Substitutions in a minibinder designed against 8-oxo-dGTP diphosphatase

The starting design is a 63-residue minibinder with two helices, the first lying across the β-sheet of an 8-oxo-dGTP diphosphatase from Pseudonocardiaceae. All structures and binding effects described here are computed, not measured.

Target sequence: MSEPDTPADDGPRVRVYALIGHNDRLLLVKYPGHDALPGGAVRAGEPIEQALHRTLLDQLGVTITELDFCTVVEHGSSEPGEPSAAGIAFLFDVTLTDADVLVDSALPHRWAGDDELSALRPEEVRAGLIAGTLSTDRPWQTWAP

Starting binder sequence: SADFDLDVDYSDPKVKKIKLDVANEMAERWQEMEERGASDEEIREFLREMKPILKERLRKLLQ

Predicted structure:
């Protein structure tokens, strides 16, 4: 059961997310009912780093000084019996141009400590962060079996 | 068990670029497979194929 806003009714299954740390806290964006890493959908034909630059500028009004591809996380529906499609998220370590200043944005955000990730989704991202398995020197460790 | 555990300097800009290039290829292929209705099994097989490609690119950089 879906009501798509565009011809692509599946919604974007390819997403990019930024891991942005400051003072041992991680930047999260707040949505109704859950938190997420900053980022969003990759458009058809759009390089993933361009998607990351675009979504961070659009959502938070910030620009990126440096990024490094970290890893891929595959995720599926965690709801029993609910029809949904698997998704794939490309995670990046990101350094912002000015980490001390966040311009007011369309989306609420917060700097979350290690014990404040309970609402973070998708679950596979949250689990990887808690386990410490998301690393730029093991970009493929979370690859499907 | 240590194919990706070669002594690679992941802070090297050449390594970062190769990682990004492979990630973009994965993203493009996923989108193409999704558009044509590929099964989860087909997508998983594609992902398995990309790991040796990354290893070979990294191996060449080390030589």
């Amino acid at each position: 059961m879906s009501e798509p806003d565009t011809p692509a009714d599946d919604g974007p299954r390819v997403r990019v997310y930024a891991l942005i740390g400051h003072n041992d806290r991680l930047l999260l964006v707040k949505y109704p009912g859950h938190d997420a890493l900053p980022g969003g959908a990759v458009r058809a034909g759009e390089p993933i780093e361009q998607a990351l630059h675009r979504t961070l500028l659009d959502q938070l009004g910030v620009t990126i000084t440096e990024l490094d591809f970290c890893t891929v996380v595959e995720h599926g529906s965690s709801e029993p019996g609910e029809p949904s499609a698997a998704g794939i998220a490309f995670l990046f370590d990101v350094t912002l141009t000015d980490a001390d200043v966040l311009v007011d944005s369309a989306l609420p955000h917060r700097w979350a400590g290690d014990d404040e990730l309970s609402a973070l989704r998708p679950e596979e991202v949250r689990a990887g962060l808690i386990a410490g398995t998301l690393s730029t020197d093991r970009p493929w460790q979370t690859w499907a079996p | 068990s240590a194919d990706f555990d070669l002594d690679v300097d992941y802070s090297d800009p050449k390594v970062k670029k190769i990682k990004l290039d492979v990630a973009n290829e994965m993203a493009e292929r996923w989108q193409e497979m999704e558009e044509r209705g590929a099964s989860d099994e087909e997508i998983r097989e594609f992902l398995r194929e990309m790991k040796p490609i990354l290893k070979e690119r990294l191996r060449k950089l080390l030589q």

Along helix 1, Leu20, Ala23, Met26, Ala27 and Trp30 cover a hydrophobic target surface that includes Val14, Ile48, Phe69, Ile88 and Phe90. At either end, binder Lys16, Lys19 and Glu34 form salt bridges with target Glu66, Asp68 and Arg13, respectively. Helix 2 rests against target Glu74 and Trp140.

The first mutant, W30F with R44W, is predicted to strengthen binding. In helix 1, the smaller Phe30 retains contact with target Val14 and Ile88. In helix 2, Trp44 reaches target Ala144, whereas arginine had no steady partner. Added aromatic packing may help, although neither substitution is tested alone. This mutant becomes the running best.

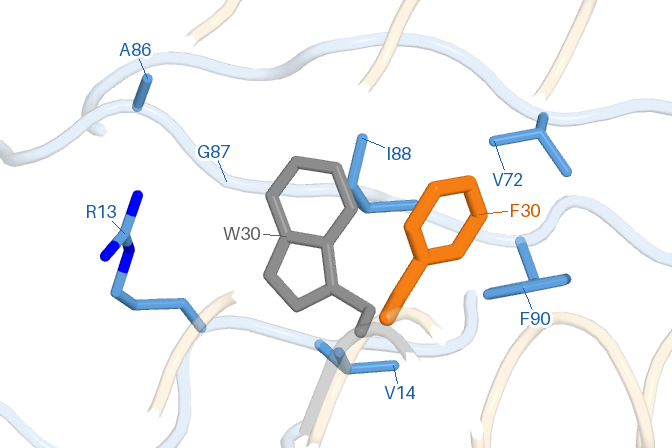
W30F near target Val14 and Ile88, with the old side chain in gray, the new one in orange and target residues in blue. The close-ups each come from a single predicted structure, whose polar contacts are dashed; some don't hold up in repeat predictions, and the text doesn't count them.

Adding L6Y and L20F leaves predicted binding about the same. Binder loop position 6 makes no lasting contact with either side chain. In helix 1, Phe20 keeps leucine's contact with target Phe92 and adds Glu49 and Leu67, without evident benefit. Neither substitution is kept.

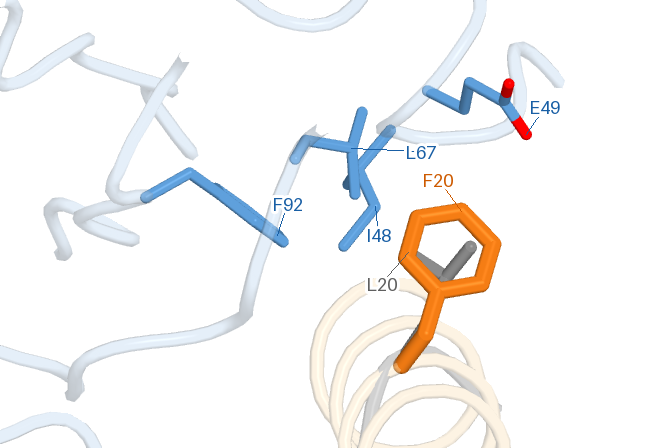
L20F among target Ile48, Glu49, Leu67 and Phe92.

F4D with A27I also makes little difference to predicted binding. Binder loop residue 4 only grazes the target before and after. Ile27 extends alanine's contacts to target Val14 and Val42, but nearby binder Ala23 loses target Phe90, so gains and losses may cancel. The running best stands.

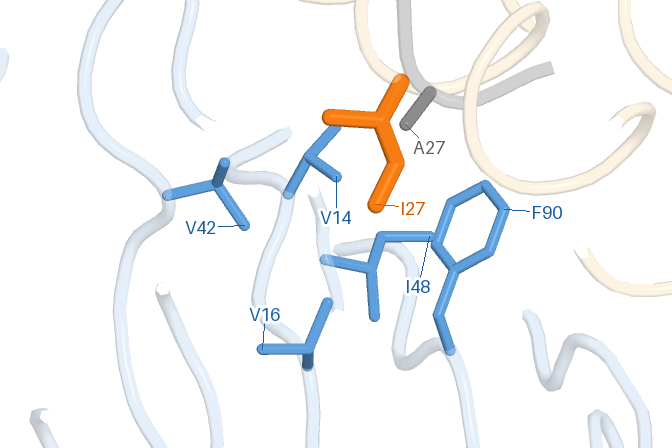
A27I beside target Val14, Val42, Ile48 and Phe90.

Q31E, in helix 1, is predicted to strengthen binding. Glutamine hydrogen-bonded to the backbone of target Val42 and Arg43; glutamate instead bonds to that of Gly45 and touches Ala44. The binder shifts, bringing its Phe4 and Tyr10 against target Pro139, while its Lys16 and Lys19 leave their original salt bridges. The benefit may come from this repositioning as much as from the new bond. Q31E is carried forward.

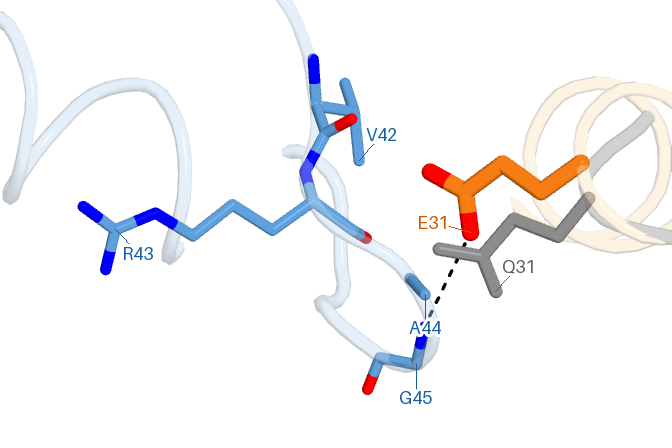
Q31E at target Val42 to Gly45, with the old binder superposed on the new pose.

Together, F4V and L58M are predicted to weaken binding greatly. Binder Phe4 lay against target Pro139 and Trp140, and the shorter valine holds neither. Met58 in helix 2 meets target Trp140, where leucine only brushed Pro139, and the pose shifts. Losing the ring's packing is a plausible cause, but the two effects cannot be separated. Both substitutions are dropped.

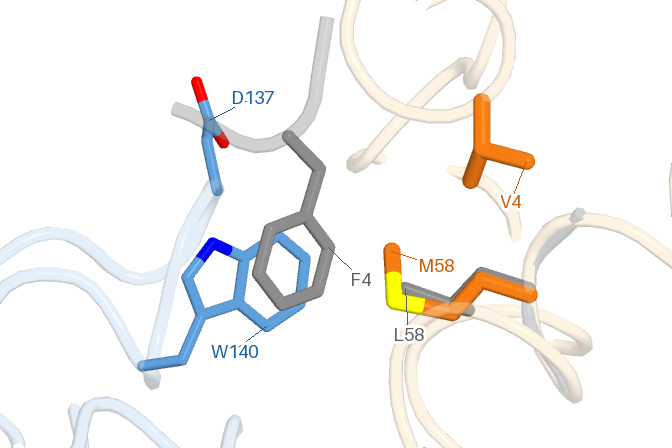
F4V and L58M near target Asp137 and Trp140, with the old binder overlaid on the new pose.

The helix 2 substitution L47A is predicted to weaken binding sharply and is not retained. Leucine packed against target Val14 and Ile88, whereas alanine scarcely reaches Trp143, and the binder moves. A methyl group is probably too small to cover this hydrophobic patch.

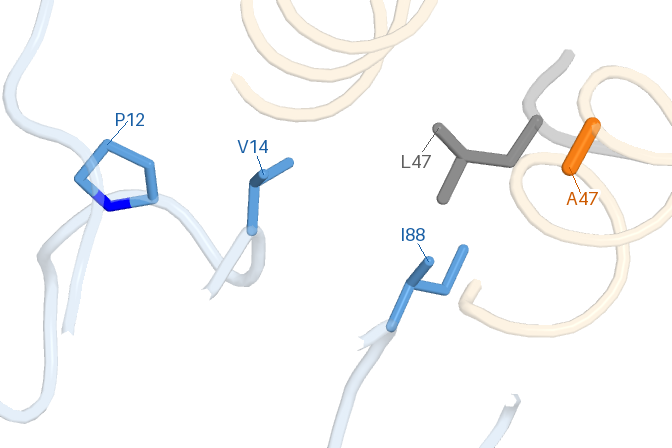
L47A with target Pro12, Val14 and Ile88.

With E31L and R48H, predicted binding is essentially unchanged. Binder Leu31 trades the hydrogen bond to target Gly45 for contact with Val14 and Val42. In helix 2, His48 loses arginine's salt bridge to target Glu74 and its bond to the Trp143 backbone. New nonpolar packing may offset the polar losses. The running best stays as it is.

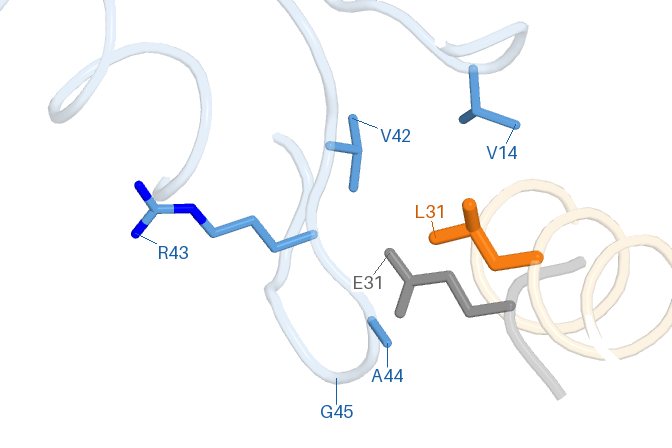
E31L near target Val14, Val42 and Gly45.

M26A is predicted to strengthen binding. Methionine reached from helix 1 to target Ile88, Phe90 and Trp140, and alanine only skims the last two. However, binder Ala27 now meets target Phe90, and binder Phe30 meets target Ile88, suggesting that less bulk lets the helix settle against the sheet. M26A joins the running best.

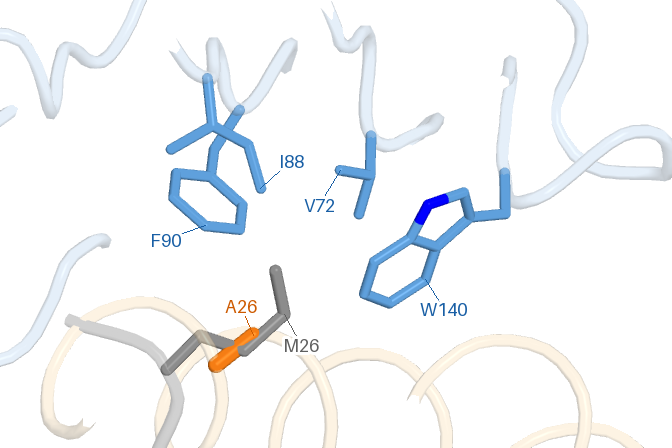
M26A facing target Val72, Ile88, Phe90 and Trp140.

Further along helix 1, E34V is predicted to weaken binding. Valine touches target Pro12 but cannot replace glutamate's salt bridge with target Arg13, which likely accounts for the loss. Binder Glu34 is retained.

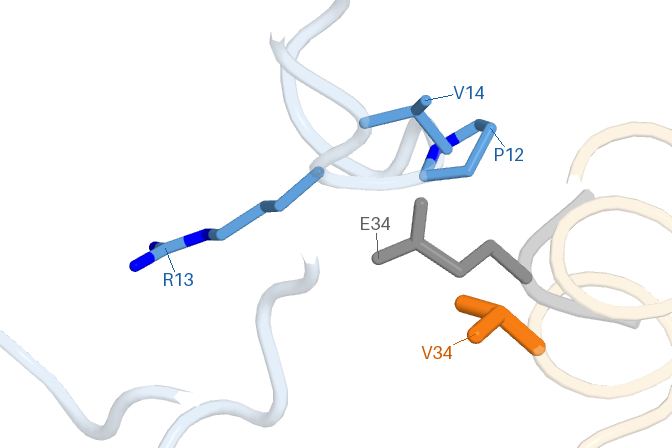
E34V beside target Pro12, Arg13 and Val14.

A large weakening of binding is predicted for D40H, in helix 2. Aspartate also paired with target Arg13, whereas histidine hydrogen-bonds to target Glu74. That bond appears to be a poor exchange for a negative charge beside the arginine, and the mutant is set aside.

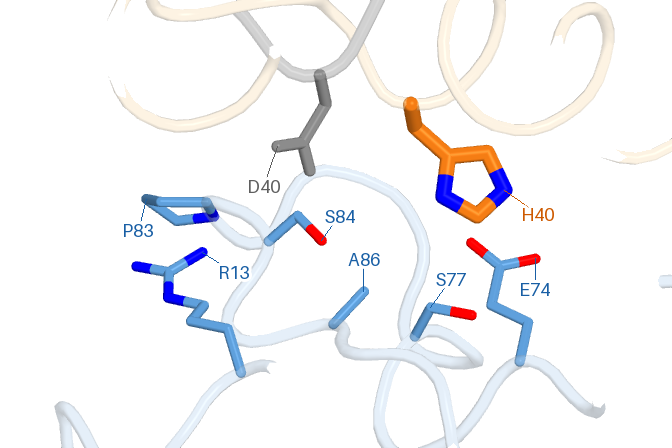
D40H with target Arg13, Glu74 and Ala86.

W44F is predicted to weaken binding substantially. Binder Trp44 hydrogen-bonded to target Glu74 and lay against Ala86, Gly87 and Trp143. Phenylalanine touches target Glu74, Ala86 and Ile88, but its ring has no hydrogen-bond donor. The indole's NH and breadth may both matter, and tryptophan stays.

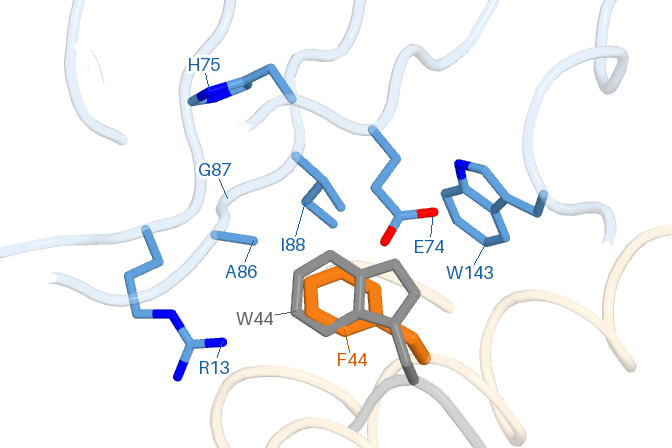
W44F among target Glu74, Ala86, Gly87, Ile88 and Trp143.

Combining K14R with L47A is predicted to weaken binding. Position 14 in helix 1 has no steady target contact as either residue. Binder Leu47, which now rests on target Glu74 and Ile88, gives way to an alanine that hardly reaches them. Given the earlier L47A mutant, lost packing is the likelier cause. Neither substitution is adopted.

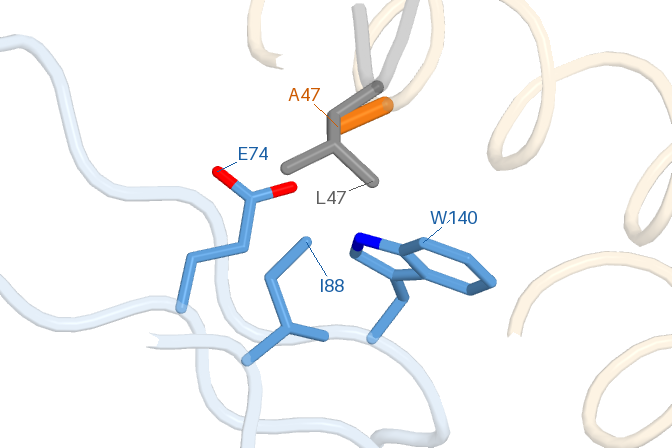
L47A near target Glu74, Ile88 and Trp140.

For K16L, in helix 1, the prediction is much weaker binding. In the running best, lysine forms a salt bridge with target Asp68. Leucine touches target Asp68 and Phe69 but offers no complementary charge, which probably explains the cost. Binder Lys16 remains.

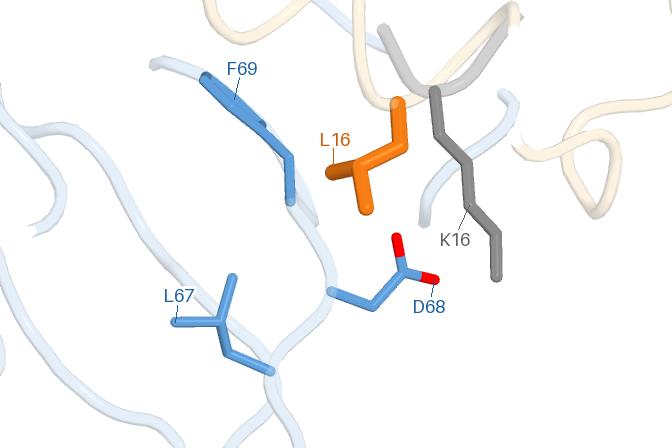
K16L beside target Leu67, Asp68 and Phe69.

L54P is predicted to weaken binding severely and is discarded. Leucine contacted target Pro139, while proline has no stable partner. The pose changes, and binder Phe4 and Tyr10 also lose that target residue. Lacking a backbone NH, proline may additionally distort helix 2.

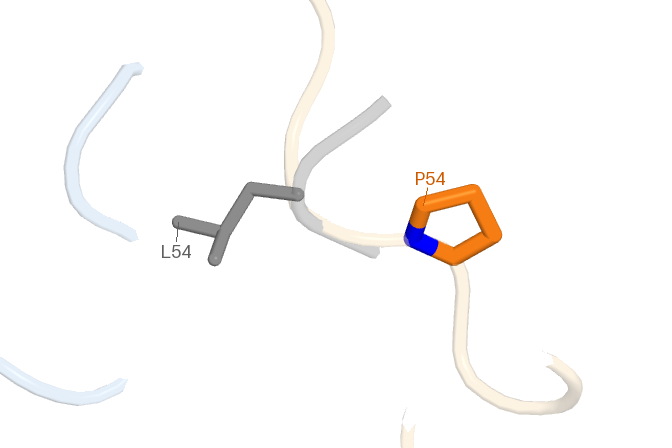
L54P with the old binder laid over the new pose and no target residue near enough to draw.

The mutant carrying N24H and I43R is predicted to weaken binding greatly. In helix 1, His24 keeps a hydrogen bond to target Glu49 but loses asparagine's bond to the Ile48 backbone. In helix 2, Arg43 bonds to the backbone of target Pro12, where isoleucine only grazed Arg13, and binder Asp40 loses its salt bridge. Either the missing backbone bond or the added positive charge could be responsible. Neither substitution is kept.

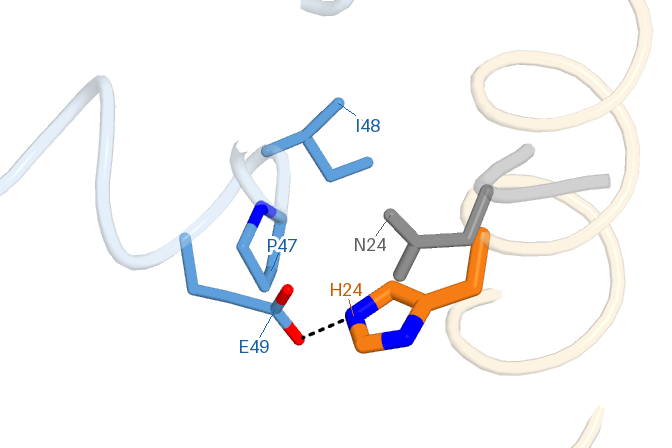
N24H with target Pro47, Ile48 and Glu49.

Pairing E34V with I43L is also predicted to weaken binding by a wide margin. Binder Val34 touches target Arg13 without glutamate's salt bridge, while binder residue 43 only brushes that arginine before and after. These local contacts do not explain why the loss exceeds that of E34V alone. The running best is unchanged.

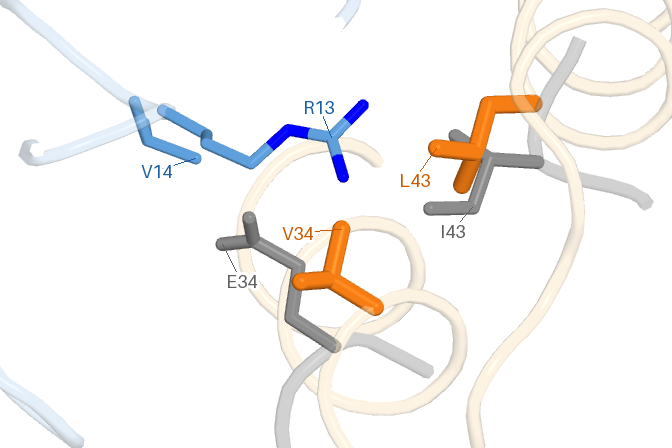
E34V and I43L near target Arg13 and Val14.

The best design overall carries M26A, W30F, Q31E and R44W. It is predicted to bind far more strongly than the starting design, and its interface is modelled with confidence.

Final binder sequence: SADFDLDVDYSDPKVKKIKLDVANEAAERFEEMEERGASDEEIWEFLREMKPILKERLRKLLQ

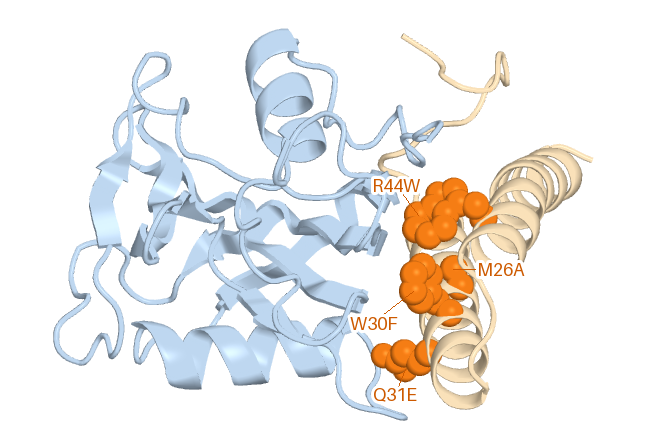
The final complex, with the target in pale blue, the binder in pale orange and the side chains changed by M26A, W30F, Q31E and R44W as orange spheres.

Against this target, the predictions favor a close-fitting hydrophobic center bordered by matched charges. Binder Leu20, Ala23, Ala27 and Phe30 cover the nonpolar surface, and alanine is preferred to methionine at position 26. Mutants with more bulk at 20 or 27 bring no gain. At the edges, the favored binder has a positive side chain at 16 for target Asp68 and acidic ones at 34 and 40 for target Arg13. Binder Asn24 supplies hydrogen bonds to target Ile48 and Glu49. Glutamate is preferred to glutamine at binder position 31, although leucine does about as well alongside R48H.

On helix 2, the predictions favor tryptophan at 44, able to bond to target Glu74, and leucines at 47 and 54. The latter joins binder Phe4 and Tyr10 around target Pro139. The changes to avoid are removing the binder's charges at 16, 34 or 40, shrinking its side chains at 44 or 47, and placing proline within the helix at 54.